Interviewer: What is the target?

Designer: A CdiI immunity protein domain-containing protein from Alphaproteobacteria, possibly just one domain of it. The site is a largely helical surface, rich in acidic side chains and bordered by loops.

Interviewer: The target sequence is MPAQMSDEFEGLCVGLDTALCRPHARAATIEDSRKRLDSAIHEALSGFDAASLVSLRDFISDVLASDDPAKQLEELWMNLKPTKVFFGGSNADESNSAYVYIFKQVRRAIEEKLTSAE

The starting design, a 74-residue minibinder, is SNKIRELRIKTKDLIEETQEKGKPDLDKYYEIKEEAKELEFNLPDDNSSKRMFKILLDLIEILEDIFKSYSSNQ

The predicted pose of the binder on its target:
């Protein structure tokens, strides 16, 4: 049974999908691709206040702690009818999931924003 | 909320159509801009609605930048 999607998570996903639609120079390296993702994550988080960031972080942490986080994250993302789809990871080993990687990066970015607000 | 989602999808569809055809459809673009103004006027005063509307405006900005790129190449 998929996790019930919070408004904050939906907003993050729709915002991230939109940010990734921005025209961009073709990435030459894996590092360039990571920088583009980081920029899109920060853009998607820019409209969140502290209470919304805490709620978003907690939701992401709950999904990441679940039995099959890669499958749940992919299902939540695909239910929003996104423009972007992510690839990676094996069916038997969730450690290589692009969805798990991306949402761990989102959580890290949230924690950085919450710390710097002090 | 459903209207914001519908307009976002419409905007994404126009982005894809423009990139596939290589030709901007200005009538659809101005229709989207007019619909966005109507949504702003009727926007509910809650954080979720405001967040989703801002994302819609960002997407419309992306559409505008794409249209500008075709005008520069013409």
């Amino acid at each position: 049974m998929p996790a019930q999607m919070s408004d904050e998570f939906e907003g993050l996903c729709v915002g991230l999908d939109t940010a990734l639609c921005r025209p961009h120079a073709r990435a030459a390296t894996i590092e360039d691709s990571r920088k583009r993702l980081d920029s899109a994550i920060h853009e998607a988080l820019s409209g969140f206040d502290a209470a919304s960031l805490v709620s978003l972080r907690d939701f992401i942490s709950d999904v990441l702690a679940s039995d099959d986080p890669a499958k749940q994250l992919e299902e939540l993302w695909m239910n929003l009818k996104p423009t972007k789809v992510f690839f990676g990871g094996s069916n038997a080993d969730e450690s290589n999931s692009a969805y798990v990687y991306i949402f761990k990066q989102v959580r890290r970015a949230i924690e950085e924003k919450l710390t710097s607000a002090e | 909320s459903n209207k914001i989602r519908e307009l976002r999808i419409k905007t994404k569809d126009l982005i894809e159509e423009t990139q596939e055809k290589g030709k901007p459809d200005l009538d659809k673009y101005y229709e989207i801009k007019e619909e966005a103004k109507e949504l702003e006027f009727n926007l509910p005063d809650d954080n979720s609605s405001k967040r989703m509307f801002k994302i819609l405006l960002d997407l419309i900005e992306i559409l505008e930048d794409i249209f500008k790129s075709y005008s520069s190449n013409q």

How do they meet?

Designer: The binder's third helix lies across the target's Asp7 to Pro23 stretch and reaches Phe48, while its first helix touches Val14, Asp17 and Thr83. All the structures and binding effects here come from computation, not measurement. Each variant is compared with the template, the best design so far.

Interviewer: Does Lys12→Gln + Met52→Leu in the binder leave binding intact?

Designer: Yes, and predicted binding improves greatly. Lys12 had a salt bridge with the target's Asp17 and a hydrogen bond to Thr83; Gln12 hydrogen-bonds to Asp17. Leu52 keeps methionine's contact with target Val14 and adds Glu10. Elsewhere, the binder's Arg8 bonds to the Leu80 backbone and its Ile9 meets Lys81. The helices may sit more snugly, though neither substitution can be credited alone. Both enter the template.

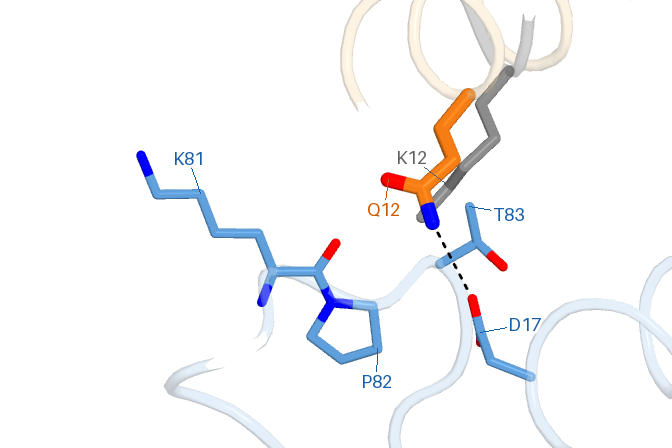
Lys12→Gln near target Asp17, Lys81 and Thr83, with the old side chain gray, the new one orange and target residues blue. Only one of the repeated predictions is pictured each time, with dashes for its possible hydrogen bonds; the text counts only contacts that most of the models share.

Interviewer: If we make Ile62→Ser, do we lose affinity?

Designer: Yes, predicted affinity falls sharply, and no reliable binding arrangement emerges. Ile62, on the third helix, rests against the target's Thr18, Cys21 and Arg22. Small, polar serine probably leaves that patch uncovered.

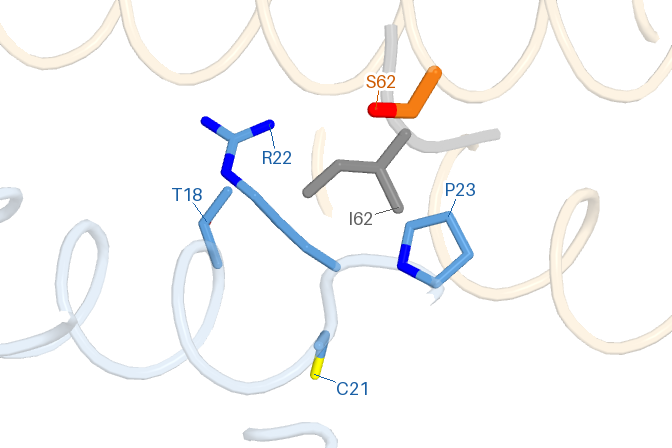
Ile62→Ser beside target Thr18, Cys21 and Arg22.

Interviewer: With Leu52→Phe, would the complex be more or less stable?

Designer: Much less stable, in the prediction. Leu52 fits against the target's Glu10 and Val14, whereas the phenylalanine variant has no convincing placement. The ring is hydrophobic too, but may be too bulky for this space.

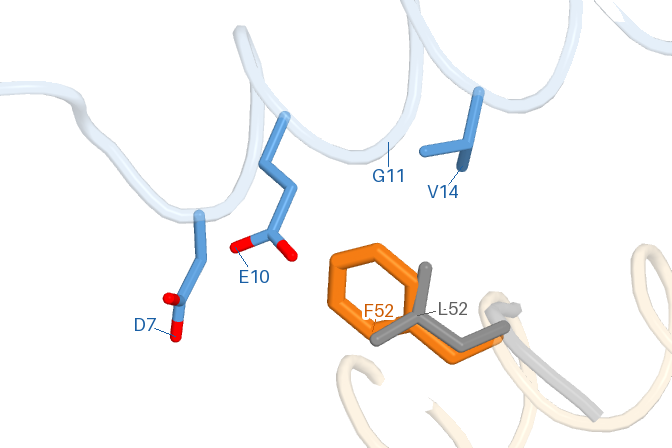
Leu52→Phe near target Glu10, Gly11 and Val14.

Interviewer: Is Arg51→Phe a good or bad idea for binding?

Designer: Computed binding drops steeply, so a bad one. Arg51 lies against the target's Phe48. Another aromatic ring might seem a natural partner, but the complex becomes uncertain. Arginine's flexible reach, or its positive charge on this acidic surface, may be what is missing.

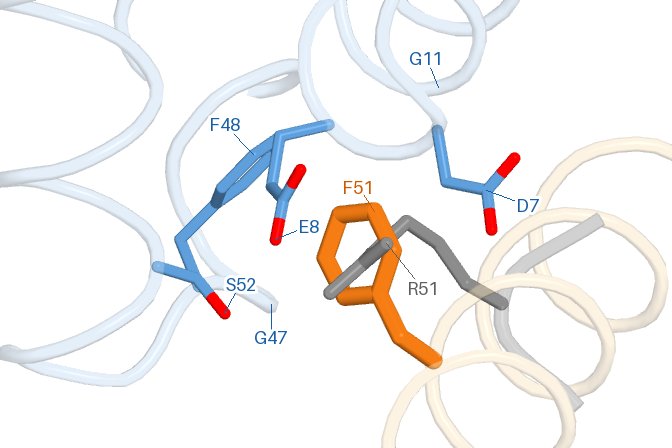
Arg51→Phe near target Asp7, Glu8, Phe48 and Ser52.

Interviewer: Does binding survive Arg8→Leu + Ile62→Met?

Designer: It is predicted to suffer badly, with no dependable docking. Arg8, on the first helix, touches target Val14 and hydrogen-bonds to the Leu80 backbone, a bond leucine's side chain cannot make. Methionine meanwhile changes the shape facing Thr18, Cys21 and Arg22. Either could be responsible.

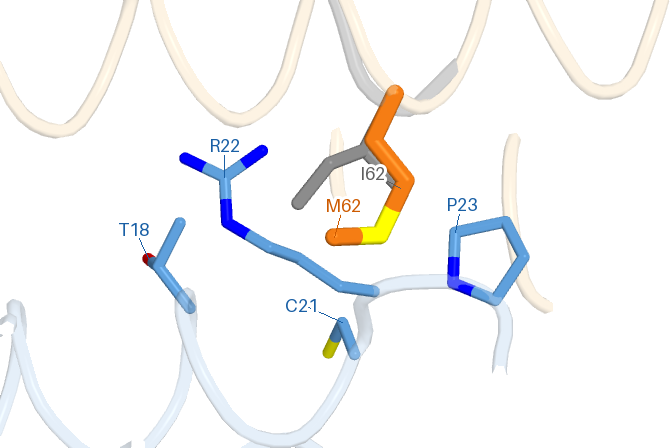
Ile62→Met near target Thr18, Cys21 and Arg22, with the variant laid onto the earlier design's pose.

Interviewer: Does Arg8→Met + Ile55→Gln cost affinity?

Designer: Yes, a great deal of predicted affinity, and the binder's position becomes unclear. Methionine is long but lacks arginine's charged, hydrogen-bonding tip. Ile55, in the middle of the third helix's binding face, covers the target's Gly11, Val14, Gly15 and Thr18, and glutamine may cover them poorly. This pair doesn't separate the effects.

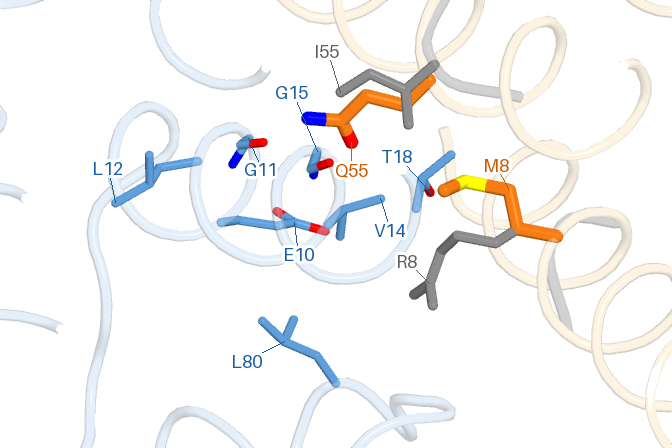
Ile55→Gln + Arg8→Met near target Gly11, Val14, Thr18 and Leu80, with the variant laid onto the earlier design's pose.

Interviewer: How would Arg51→Gln + Leu52→Phe affect the complex's stability?

Designer: The modelled complex is far less stable and has no well-defined geometry. The template uses these neighbours to contact target Phe48, Glu10 and Val14. Since Phe52 was already damaging alone, we learn little about Gln51, except that it offers no rescue.

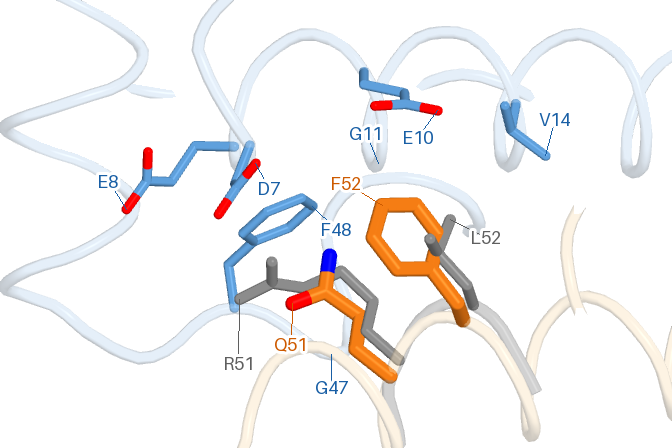
Arg51→Gln + Leu52→Phe near target Glu10, Val14 and Phe48.

Interviewer: And Ile55→Gln by itself, good idea or bad?

Designer: Bad, with a large predicted loss and no trustworthy bound structure, even with Arg8 in place. The target's Gly11 and Gly15 have no side chains, so position 55 faces exposed helix backbone. A flexible amide may fit that shallow surface too loosely to repay the cost of shedding its water.

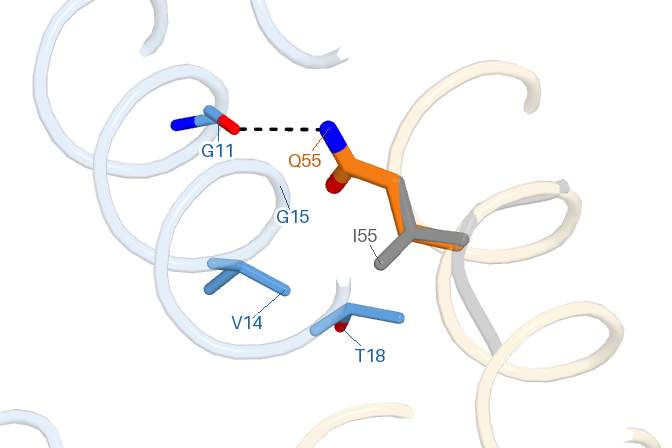
Ile55→Gln opposite target Gly11, Val14, Gly15 and Thr18.

Interviewer: Does Gln12→Asn leave binding intact?

Designer: No, it impairs predicted binding. Gln12 hydrogen-bonds to the target's Asp17, while Asn12 bonds to Thr83 instead. The amide is the same but the side chain is one carbon shorter, so reach probably matters here. Gln12 stays.

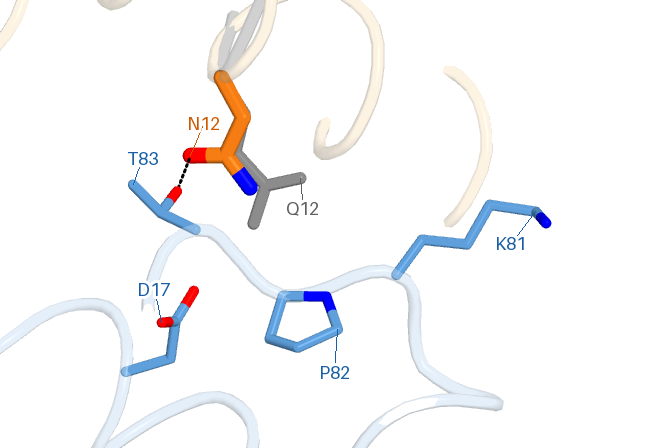
Gln12→Asn near target Asp17 and Thr83.

Interviewer: If we make Ser48→Ala, do we lose affinity?

Designer: No, we are predicted to gain it. Both residues sit against the target's Asp7, and the binder's Arg51 regains a hydrogen bond to target Ser52 that the starting design had. Alanine favors helices more than serine does, so it may steady this end of the third helix. Ala48 joins the template.

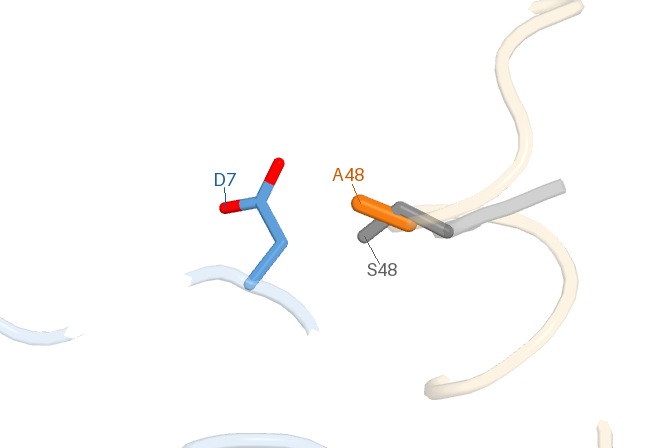
Ser48→Ala beside target Asp7.

Interviewer: Would Asp65→Glu make the complex more or less stable?

Designer: It is computed to be about equally stable. Neither residue, late in the third helix, makes a lasting target contact, and the charge is unchanged. The binder's Arg5 picks up a contact with target Leu80, without evident benefit. The template keeps Asp65.

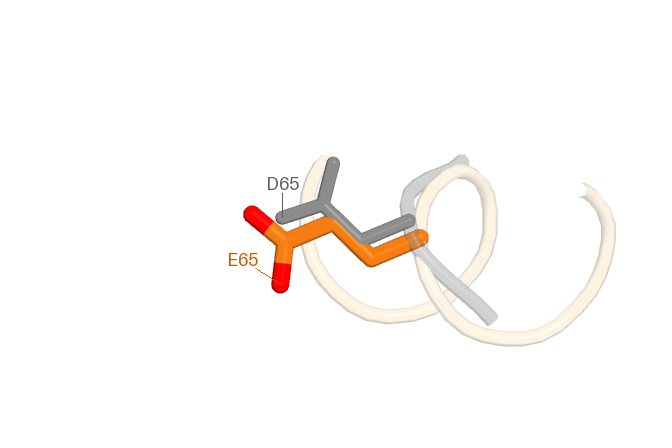
Asp65→Glu, with no target residue close enough to be drawn.

Interviewer: Is Leu52→Ile good or bad for binding?

Designer: Bad; predicted binding drops heavily, and the binder finds no clear seat. Isoleucine matches leucine in size but branches nearer the backbone, which may spoil the fit against target Glu10 and Val14. Taken with phenylalanine, that suggests shape matters here as well as hydrophobicity.

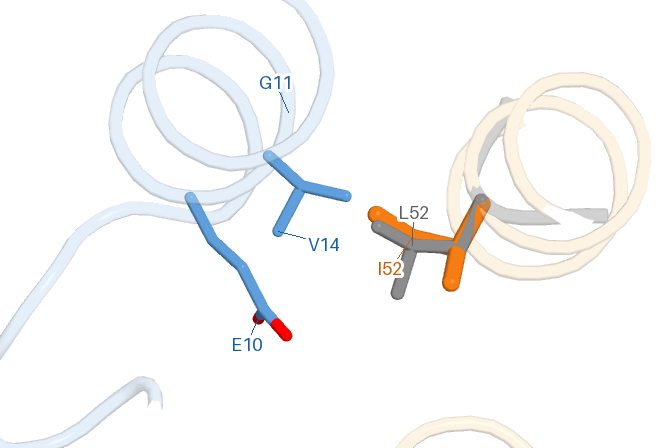
Leu52→Ile near target Glu10, Gly11 and Val14.

Interviewer: Does binding hold up with Asn47→Lys?

Designer: Yes, and it is predicted to improve. Asn47, at the start of the third helix, had no persistent partner on the target. Lys47 forms a salt bridge with Asp49 in a target loop. Its length and charge appear to extend the interface at the rim, and it is carried forward.

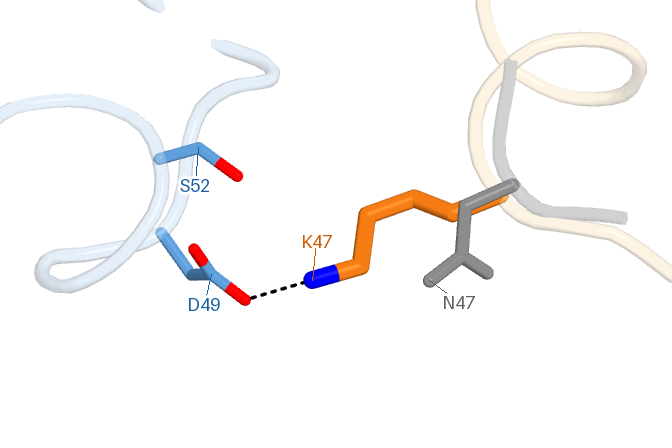
Asn47→Lys near target Asp49 and Ser52.

Interviewer: Do we give up affinity with Arg5→Lys?

Designer: Yes, computed affinity falls. In this template, Arg5 on the first helix hydrogen-bonds to the backbone of target Asn79. Lys5 only grazes Asn79 and Leu80. It keeps the charge, but seems to lose a hydrogen bond without finding a replacement.

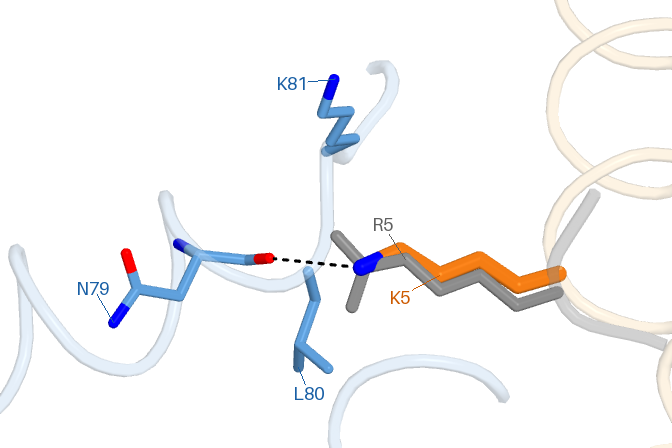
Arg5→Lys near target Asn79, Leu80 and Lys81.

Interviewer: With Arg5→Gln, is the complex more or less stable?

Designer: About equally stable, by prediction. Gln5 trades the Asn79 backbone bond for a hydrogen bond to the target's Glu10. Set beside lysine, this suggests that having a polar partner matters more here than positive charge. With no clear gain, Arg5 remains.

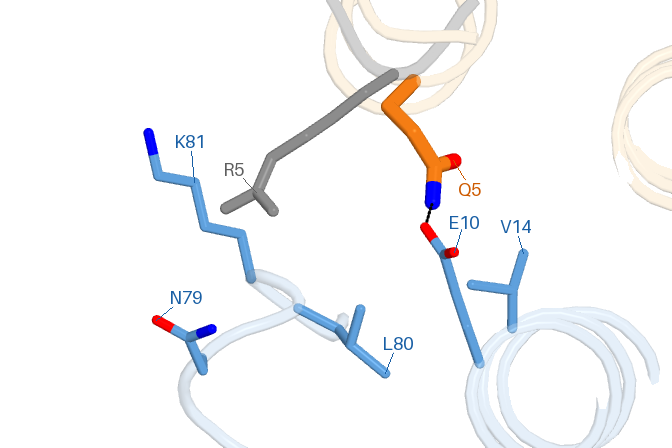
Arg5→Gln near target Glu10, Asn79 and Leu80.

Interviewer: Is Ile62→Met on its own a good idea?

Designer: No, predicted binding drops a long way. Yet Met62 touches the target's Thr18, Cys21 and Arg22 just as Ile62 does, so the contacts don't explain the loss. Perhaps compact, branched isoleucine holds this patch more firmly than a flexible chain can.

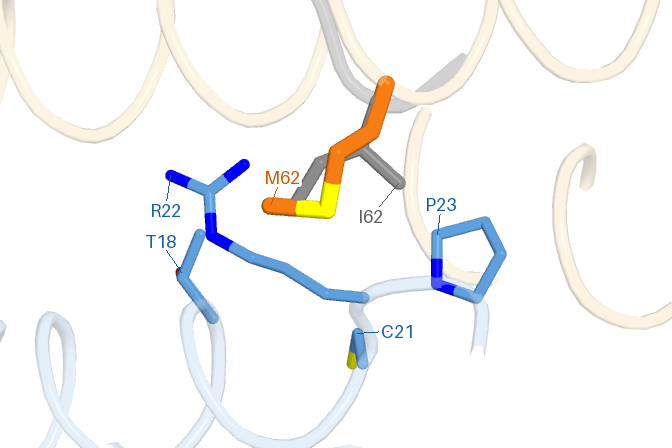
Ile62→Met against target Thr18, Cys21 and Arg22.

Interviewer: Does Ile62→Glu preserve binding?

Designer: No, it severely impairs modelled binding. One might expect a salt bridge with target Arg22, but no credible complex forms. Glutamate would bring a charge to where isoleucine meets Thr18 and Cys21, and like serine and methionine it lacks isoleucine's branched, nonpolar shape.

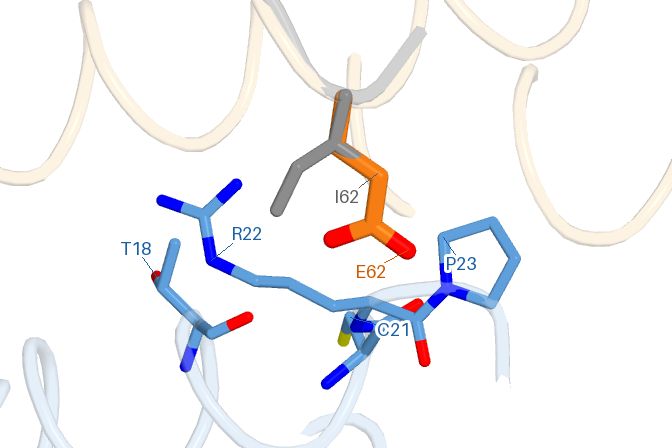
Ile62→Glu near target Thr18, Cys21 and Arg22, with the variant laid onto the earlier design's pose.

Interviewer: If we make Ile55→His, do we lose affinity?

Designer: No, predicted affinity rises. His55 still lies against target Val14 and Gly15, gives up Thr18, and adds a hydrogen bond to the Gly11 backbone. Its flat, rigid ring may both cover the glycines and aim a polar group, where glutamine apparently could not.

The binder's first helix changes partners too. Arg5 and Arg8 release the backbones of target Asn79 and Leu80. Arg5 now forms a salt bridge with Glu10, while Arg8 forms one with Asp17 and hydrogen-bonds to Thr18. These may share in the gain, and His55 enters the template.

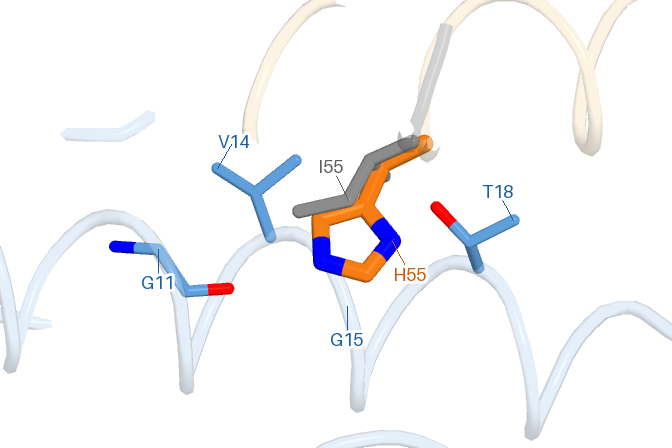
Ile55→His opposite target Gly11, Val14, Gly15 and Thr18.

Interviewer: Would Arg8→Phe leave the complex more or less stable?

Designer: Far less stable, as computed. Phe8 retains the contact with target Val14 but loses the Asp17 salt bridge and the Thr18 hydrogen bond. A new bond from binder Arg5 to the Leu80 backbone doesn't compensate. Position 8 seems to need arginine's polar tip as well as its hydrocarbon stem.

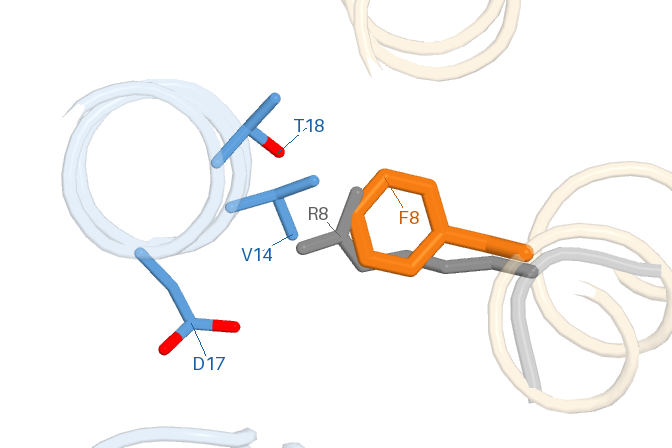
Arg8→Phe near target Val14, Asp17 and Thr18.

Interviewer: Which design comes out best overall?

Designer: The one carrying Lys12→Gln + Asn47→Lys + Ser48→Ala + Met52→Leu + Ile55→His. It is predicted to bind far better than the starting design, with a confidently modelled interface.

Its sequence is SNKIRELRIKTQDLIEETQEKGKPDLDKYYEIKEEAKELEFNLPDDKASKRLFKHLLDLIEILEDIFKSYSSNQ

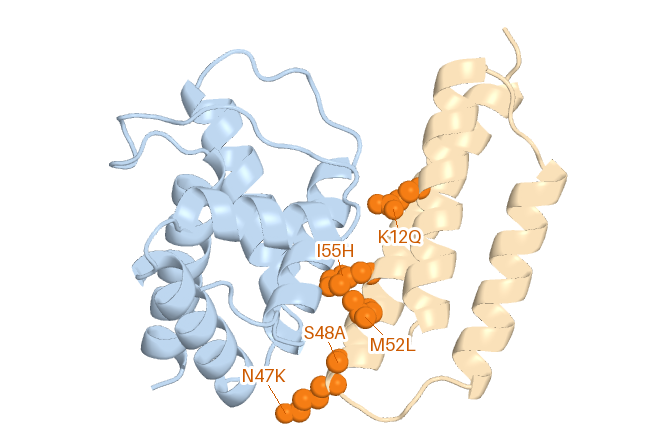
The whole final complex, with the target pale blue, the binder pale orange and side chains that differ from the start as orange spheres.

Interviewer: So what does this target want from a binder?

Designer: The predictions favor a closely fitted third helix: Leu52 against the target's Glu10 and Val14, His55 over Gly11 and Gly15, and Ile62 against Cys21 and Arg22. Binder Leu59, never varied, covers Thr18. At that helix's start, they favor small Ala48 by target Asp7 and Arg51 against Phe48.

Around this core, they favor long, positive side chains that reach the target's acids: Arg8 to Asp17, Lys47 to Asp49 and Arg5 to Glu10, although glutamine serves about as well at 5. Position 12 prefers glutamine to shorter asparagine, and in the final design it bonds to target Thr83 and the Lys81 backbone.

They argue against phenylalanine at binder positions 8, 51 or 52, glutamine at 55, and serine or glutamate at 62. Even conservative-looking substitutions, Leu52→Ile, Ile62→Met and Arg5→Lys, cost predicted affinity, so shape and reach deserve as much attention as chemical class.